Binder edits against a BsuBI/PstI restriction endonuclease HTH domain-containing protein from Actinomycetes

Target sequence: MGRLPKRLNPDNPLHAFAIELRILRERAGSAGAEKTTCGTAGINRTTYFAWLAGKQLPGRDALERTVRVWGGDPRYWVERRRQAEAALVDYSAQRQMKVAALASQEVATVQRPEAATVQPPPVRLPRQIAELEVSPQFDTERRKRIEEGRGLLRAIGFDDERSNERSAYVLLSLLALGPETPWAQAQMPVLGVRGIMIWVFDNYRKAYAPNSRESIRRLTLHQFCAAGFVIANPDRPDRPVNSPSWCYQLAQSYYPLLCSYGTERFEGTLQRLKSENLGIDVSSYAY

Starting design, a 65-residue minibinder: MEEILKEILKALLKLKEIILAIIEEMAKQGATEEDTAAQDQALMNTMEIYLAVEKPRIEVRRRSQ

Backbone model:
């Protein structure tokens, strides 16, 4: 009952698809109920609610099974799914363009526009071997920077799990932002998960357990990508799944905003993004 | 004691680099992420061991002051 948002944004293709699904579910009567659907169609409870909340586009096979339980036409719904998937590409691109335009306006009033619009260099940063000695301020600066990263992620709209310590480390690695590097000097390296983990060790003396790769990938990077905050494989968008070259970079549209963290420009740009519904939308990253 | 710990830390950093070089060569030859899983585990373990050794070295230095 209280698990579904009452209002969905029909301009968001996931939400538009969820609205259509809710209509079919209501028409199905008792067959549309959570217990009946999950038992008969073979989907779990989390998936059922994620579809109807517009958090996740249904997989083709699971959608077909569910639509059959609800008395709908599976071929019609599979085609509607394909259309929604294509529309999501366009929707994300339009949002990226709007974010970039707003961020450029704020940067242009402070910095030269060329700097804000230049593609970051294709950069693998020179890898720095961890030093044996850290500065006396290291523990203090590390804690401060982690809290800054968490605060930034919360401010732009990420939930608690996408604004935790792991998520802050991922953000900092994708900005090449060591404990003493000013935010204005952030860069935009391209890193895979291994590169992120090594960078965090080298710069923050944090060693992730060997099984943490999946946590970084599934609980932070997946959502950052789904939200349009991070781009997977910016060099080769069609790279196959499980490629050893799978990599990530912060979306260029956000770079000027991130560089302005801690300034009045950051707050001004952030408020404008929110007033135009361009902030991070939790519904855009699901499961 | 402190000198021994420092030499161990240096060796662990060198091991980290060697394991990474092995992984990179395997990837160059077409290895998948599953193919390098054991080496990735060893890499992460080496960094954990580094931190575990580094902590006692810091404690020894503080007590000598």
């Amino acid at each position: 009952m209280g698990r579904l948002p009452k209002r969905l944004n029909p301009d968001n293709p996931l939400h538009a698809f969820a609205i259509e699904l809710r209509i079919l579910r209501e028409r199905a009567g008792s067959a549309g109920a959570e217990k009946t659907t999950c038992g008969t169609a073979g989907i779990n409870r989390t998936t059922y609610f994620a579809w109807l909340a517009g958090k996740q586009l249904p997989g083709r096979d699971a959608l077909e099974r569910t639509v059959r339980v609800w008395g709908g036409d599976p071929r019609y719904w599979v085609e509607r799914r394909r259309q929604a998937e294509a529309a999501l590409v366009d929707y994300s691109a339009q949002r990226q363009m709007k974010v970039a335009a707003l961020a450029s306006q704020e940067v242009a009033t402070v910095q030269r526009p060329e700097a804000a619009t230049v593609q970051p260099p294709p950069v693998r940063l020179p890898r720095q071997i961890a030093e044996l000695e850290v500065s006396p301020q290291f523990d203090t600066e590390r804690r401060k920077r982690i809290e800054e990263g968490r605060g930034l992620l919360r401010a732009i709209g990420f939930d608690d799990e996408r604004s935790n310590e792991r998520s802050a480390y991922v953000l900092l690695s994708l900005l090449a932002l060591g404990p003493e590097t000013p935010w204005a000097q952030a860069q935009m390296p391209v890193l895979g998960v291994r590169g992120i983990m090594i960078w965090v060790f080298d710069n923050y003396r944090k060693a992730y357990a060997p099984n943490s790769r999946e946590s970084i990938r599934r609980l932070t990077l997946h959502q950052f990508c789904a939200a349009g905050f991070v781009i997977a494989n910016p060099d080769r968008p069609d790279r196959p799944v499980n490629s050893p070259s799978w990599c990530y970079q912060l979306a260029q549209s956000y770079y000027p905003l991130l560089c302005s963290y801690g300034t009045e420009r950051f707050e001004g740009t952030l408020q404008r993004l929110k007033s135009e519904n361009l902030g991070i939308d939790v519904s855009s990253y699901a499961y | 004691m402190e000198e021994i710990l420092k030499e161990i830390l240096k060796a662990l950093l060198k091991l980290k680099e060697i394991i990474l070089a092995i992984i990179e060569e395997m990837a160059k030859q077409g290895a998948t992420e599953e193919d390098t899983a054991a080496q990735d585990q060893a890499l992460m373990n080496t960094m954990e061991i580094y931190l575990a050794v580094e902590k006692p070295r810091i404690e020894v230095r503080r007590r000598s002051q």

The site includes a helical stretch of the target where the nonpolar M197, I198, F201 and P210 lie among the charged R194, D202, R205 and R213, with R217 nearby. A loop carrying R127, L132 and E133 completes it. The binder starts with its first helix mainly against that loop and its second across the nonpolar patch. Every residue numbered above 100 here belongs to the target, and the rest belong to the binder. All structures and binding effects are computed, and none has been checked by experiment.

Step 1 is T36E, at a threonine in the second helix that only grazes R194. Predicted binding is essentially unchanged, so the starting design remains the running best. The glutamate forms a salt bridge with R194, but the bridge between E54 and R205 disappears, and the gain and loss may cancel.

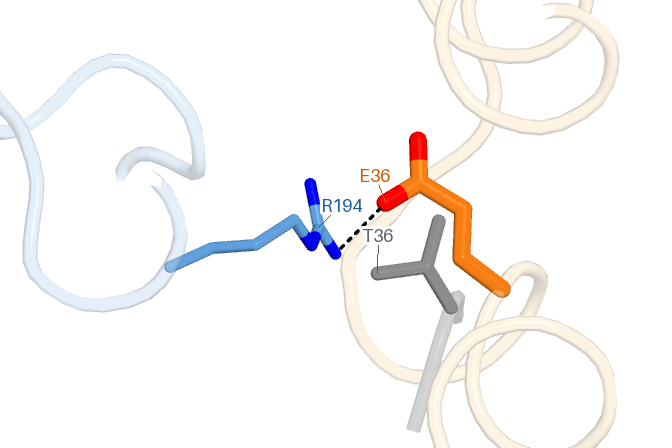
T36E beside R194, with the old side chain in gray, the new one in orange and the target in blue. In every panel, a dashed line is a polar contact in that particular model; the text follows the consensus of the predictions, so the two can differ.

Step 2 is L9V+E54D. L9, in the first helix, rests against L132, while E54, in the second, pairs with R205. The modelled interaction gets weaker, and the edits are dropped. V9 makes no lasting contact, and D54 merely brushes V134. Each edit keeps the residue's character but shortens it, so lost reach is a plausible cause at either position.

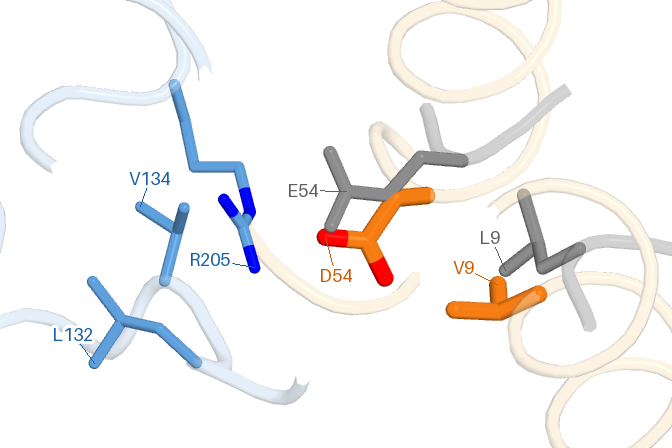
L9V and E54D with the target's L132, V134 and R205.

Step 3 is A31S+L43F. A31, in the loop between the helices, lightly touches P244, and L43 lies against R194 and I198. The pair is predicted to diminish binding sharply and is discarded. The variant has no reliable placement on the target, so there are no new contacts to read. A rigid ring may fit poorly where the leucine sat, though the loop edit could also be responsible.

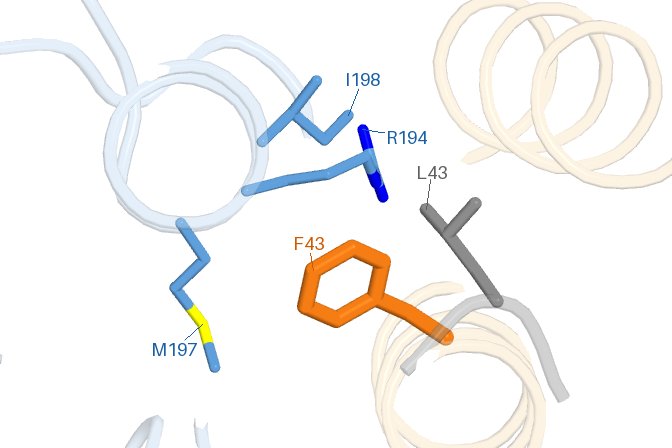
L43F near R194, M197 and I198, with the variant laid onto the earlier design's pose.

Step 4 is R57Y. This arginine, late in the second helix, forms a salt bridge with E133 and a hydrogen bond to the backbone of L132. The edit is predicted to boost binding, and the variant becomes the running best. Y57 hydrogen bonds to E133, and R61 now packs against that glutamate as well as pairing with it. Perhaps R61 already supplies enough positive charge here, although the contacts do not fully explain the gain.

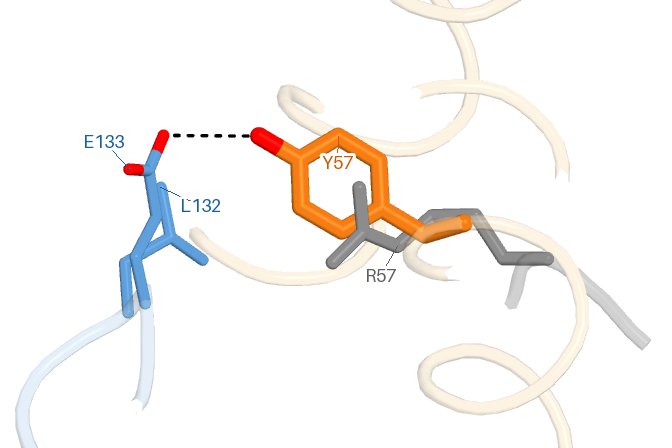
R57Y beside the target's L132 and E133.

Step 5 is E17Q+E33Q+L43F. E17 pairs with R127 and touches I129, but sits near the like-charged D202. E33 similarly pairs with R217 while close to E214, and L43 covers R194 and I198. This is expected to be a much weaker binder and is set aside. Again the placement is uncertain. L43F is shared with step 3, which casts suspicion on it without separating it from the loss of the acidic groups.

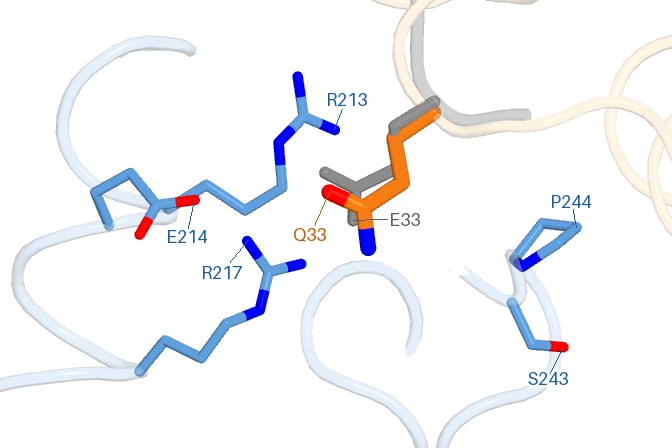
E33Q among R213, E214, R217, S243 and P244, with the variant superimposed on the earlier design's pose.

Step 6 is L20D+L51F. L20, in the first helix, touches I198, and L51 nestles against F201, R205 and A207. The variant comes out far behind in the prediction and is not kept. D20 finds salt bridges with R127 and R194, but E17 loses its own with R127, and F51 has no stable contact. Putting a charge against the nonpolar I198 and giving up the leucine's fit at 51 could both be costly.

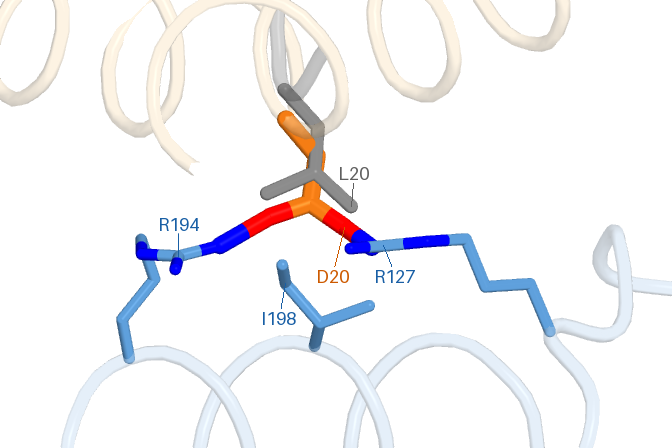
L20D with the target's R127, R194 and I198.

Step 7 tries T36E again, now with Y57 present and the threonine still just brushing R194. This time the edit is predicted to be harmful, so the running best stands. E36 again pairs with R194, and E33 gains a bridge to R213, while R61 loses its packing on E133. These contacts do not clearly account for the decline, but they show that an added salt bridge is no guarantee of a better prediction.

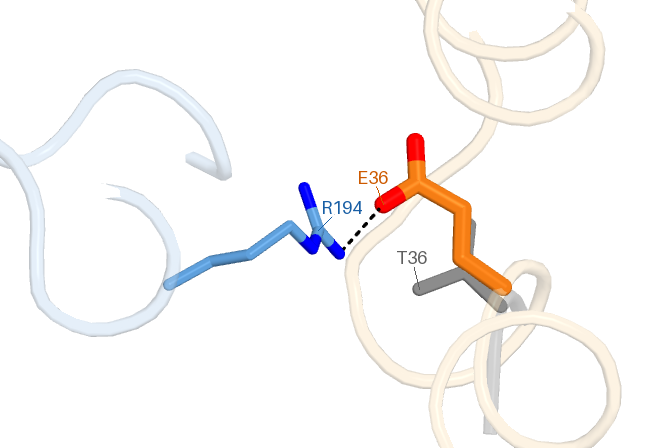
T36E next to the target's R194.

Step 8 is L13P+A38E+M44Y. L13 lightly touches A130 and F201, A38 has no regular partner, and M44 lies against M197 and P210. The modelled interaction gets much weaker, and the set is dropped. The binder shifts, with Y44 lying along A207, Y208, A209 and P210, while P13 and E38 make no lasting contact. K6 and K10 leave L132, and K16 leaves F201. Proline lacks the backbone NH that a helix needs, so a distorted first helix is a likely contributor.

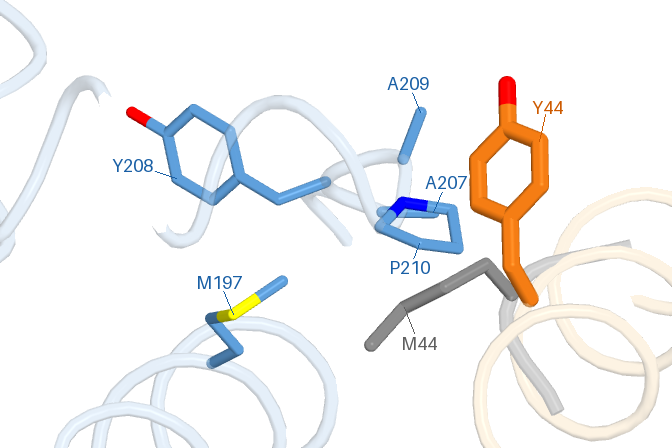
M44Y with M197, A207, Y208, A209 and P210.

Step 9 is E17Q+D40N. E17 pairs with R127, and D40, in the second helix, bridges to both R194 and R213. The change is predicted to diminish binding and is not carried forward. Q17 comes away from the target, and N40 only skims the arginines. Amides keep roughly the shape of the acids without their charge, which suggests that charge matters at one or both positions.

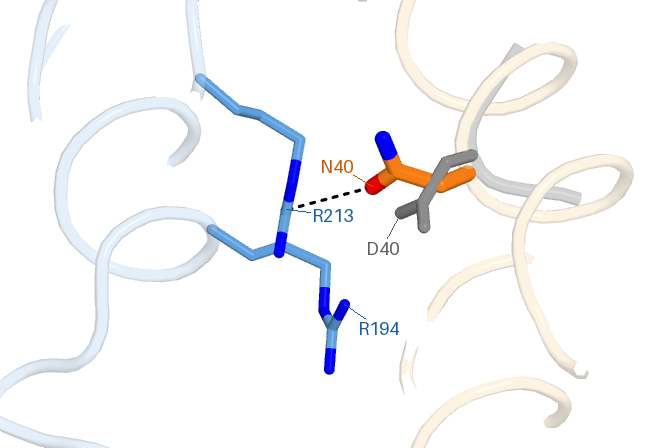
D40N with the target's R194 and R213.

Step 10 is E33Q+E54A. E33 sits near E214 and pairs with R217, while E54 both leans on R205 and pairs with it. The variant comes out behind in the prediction, leaving the running best as it is. Q33 settles against P244, and A54 is out of touch with the target. As in step 2, a shorter residue at 54 gives up R205, though the accompanying edit again prevents a clean attribution.

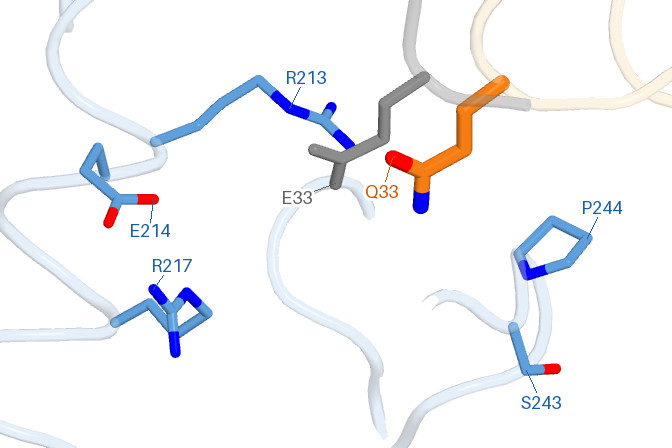
E33Q with R213, E214, R217, S243 and P244.

Step 11 is E33Y alone, replacing the same glutamate between E214 and R217. It is predicted to be harmless but no improvement, and is not adopted. Y33 packs against R194, R213 and P244, while D40 loses its hold on R213. New packing may offset the lost ion pairs, and position 33 does not appear to require an acid.

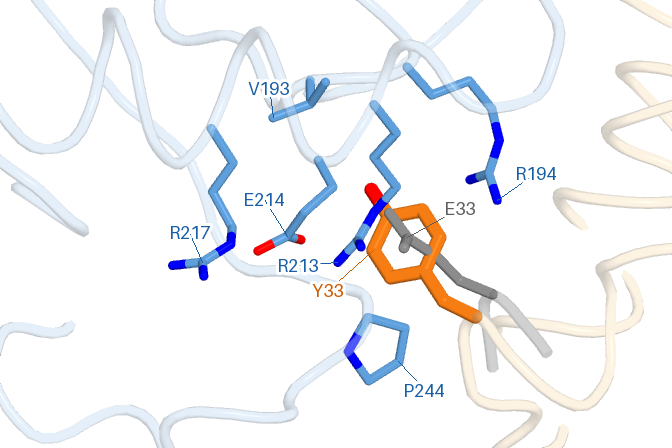
E33Y among V193, R194, R213, E214, R217 and P244.

Step 12 is A31N+E54L, changing the loop alanine that grazes P244 and the glutamate paired with R205. The result is expected to be a far weaker binder and is discarded. No dependable binding position emerges. Leucine cannot supply the charge that complements R205, but the loop edit may contribute too.

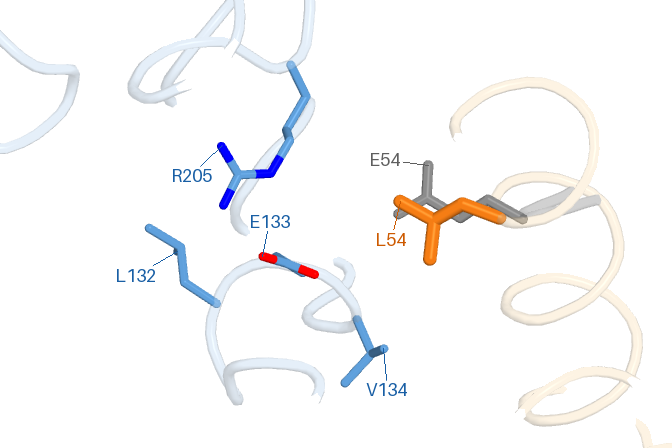
E54L near L132, E133, V134 and R205.

Step 13 is L13I+A31P+L51D. L13 brushes A130 and F201, A31 brushes P244, and L51 sits against F201, R205 and A207. Together they are predicted to be very harmful, and none is kept. The model cannot place this variant with confidence. Aspartate is a poor match for the ring of F201, and proline may strain the loop. Each A31 substitution so far has come with an uncertain placement, though always alongside other edits.

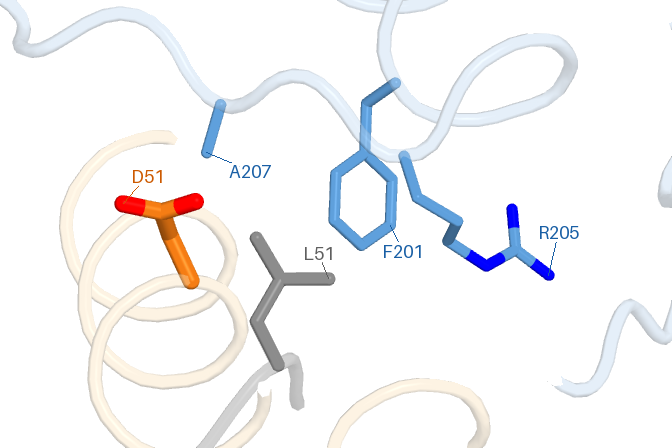
L51D with F201, R205 and A207.

Step 14 is E33R+D40S+L51A. The old residues pair with R217, bridge to R194 and R213, and pack around F201, respectively. The modelled interaction weakens greatly, so the running best stays. R33 hydrogen bonds to the backbone of S243, but S40 scarcely reaches the arginines and A51 only grazes A207. Removing acids from a positively charged area while stripping away nonpolar packing probably outweighs the new bond.

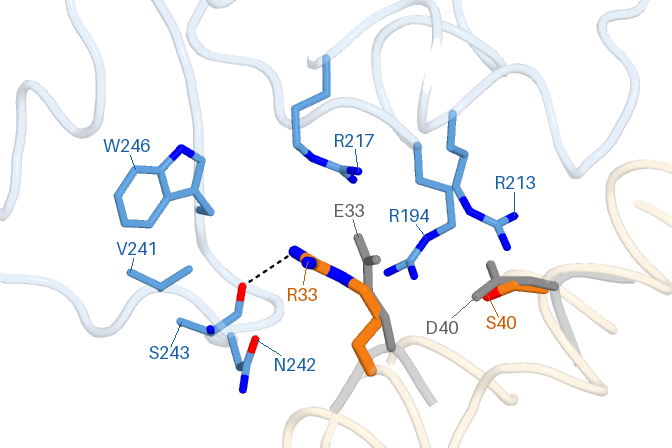
E33R and D40S with R194, R213, R217, V241, N242, S243 and W246.

Step 15 is T36E+Q39E+M44Y, all in the second helix. T36 grazes R194, Q39 has no consistent contact, and M44 touches M197 and P210. The combination comes out ahead in the prediction and becomes the running best. The binder shifts, E36 pairs with R194, E33 engages R213, and Y44 spreads along A207, Y208, A209 and P210. E39 has no direct partner yet. Broader aromatic packing and more negative charge near the arginines may work together, but no single edit can take the credit. Y44 made the same contacts in step 8, which suggests that the other edits there were the trouble.

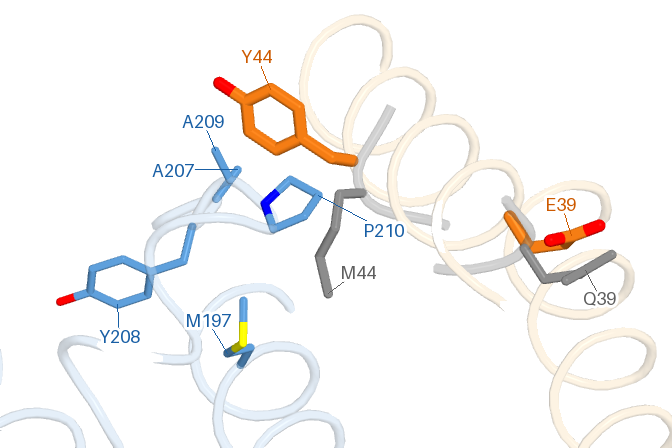
M44Y and Q39E with M197, A207, Y208, A209 and P210.

Step 16 is L13R+T46W. L13 now lightly touches A130 and L132, and T46, in the second helix, has no stable contact. The pair is predicted to be helpful and gives a new running best. The binder moves again, with W46 against F201 and R13 only skimming Q128 and I129. E36 now pairs with R213 and makes a backbone hydrogen bond with R194, while K16, L20 and I23 of the first helix lose packing contacts. The large tryptophan ring meeting F201 is an appealing explanation, but it is not tested apart from L13R.

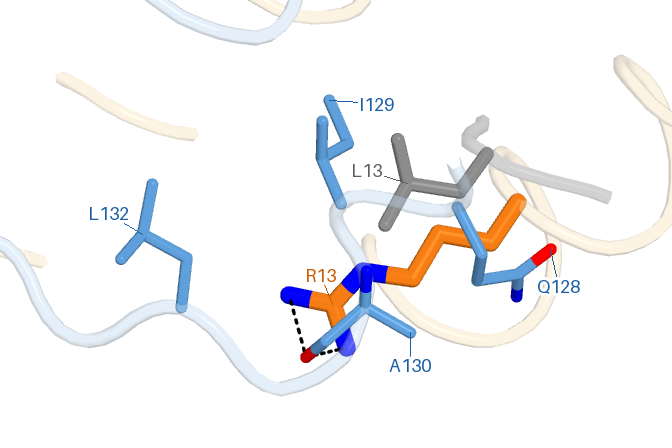
L13R near Q128, I129, A130 and L132.

That variant is the best overall. It carries L13R+T36E+Q39E+M44Y+T46W+R57Y, has a confidently modelled interface, and is expected to be a much stronger binder than the start.

Final sequence: MEEILKEILKALRKLKEIILAIIEEMAKQGATEEDEAAEDQALYNWMEIYLAVEKPYIEVRRRSQ

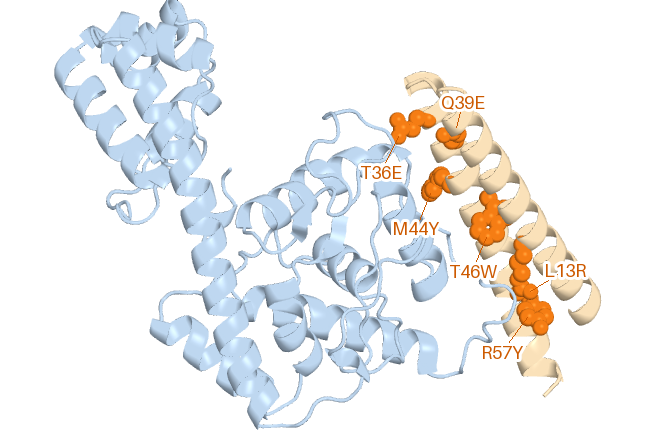
The whole final complex, with the target in pale blue, the binder in pale orange and the side chains that differ from the start as orange spheres.

For this target, the predictions favor an interface carried mostly by the second helix, with a nonpolar middle and matched charges on either side. In the middle, W46, M47, Y50 and L51 gather around F201, L43 covers I198, and Y44 lies along the stretch from A207 to P210. Aromatic side chains suit 44 and 46 in the combinations tried, while leucine is the favored choice at 43 and 51.

At one end, the predictions favor acids facing the target's arginines, with E36 at R213, E39 now at R194, and D40 at both. At the other, they favor a full-length glutamate at 54 for R205 and retain R61 for E133. Tyrosine at 57 is the only edit predicted to help on its own, although it has no steady contact in the final model. The first helix's main remaining link is the salt bridge between K16 and D202.

The predictions argue against neutralizing D40, shortening or neutralizing E54, replacing L51, putting phenylalanine at 43 or aspartate at 20, introducing proline into the first helix, and changing the loop's A31. Each of these appears only alongside other edits, so treat them as cautions rather than isolated effects.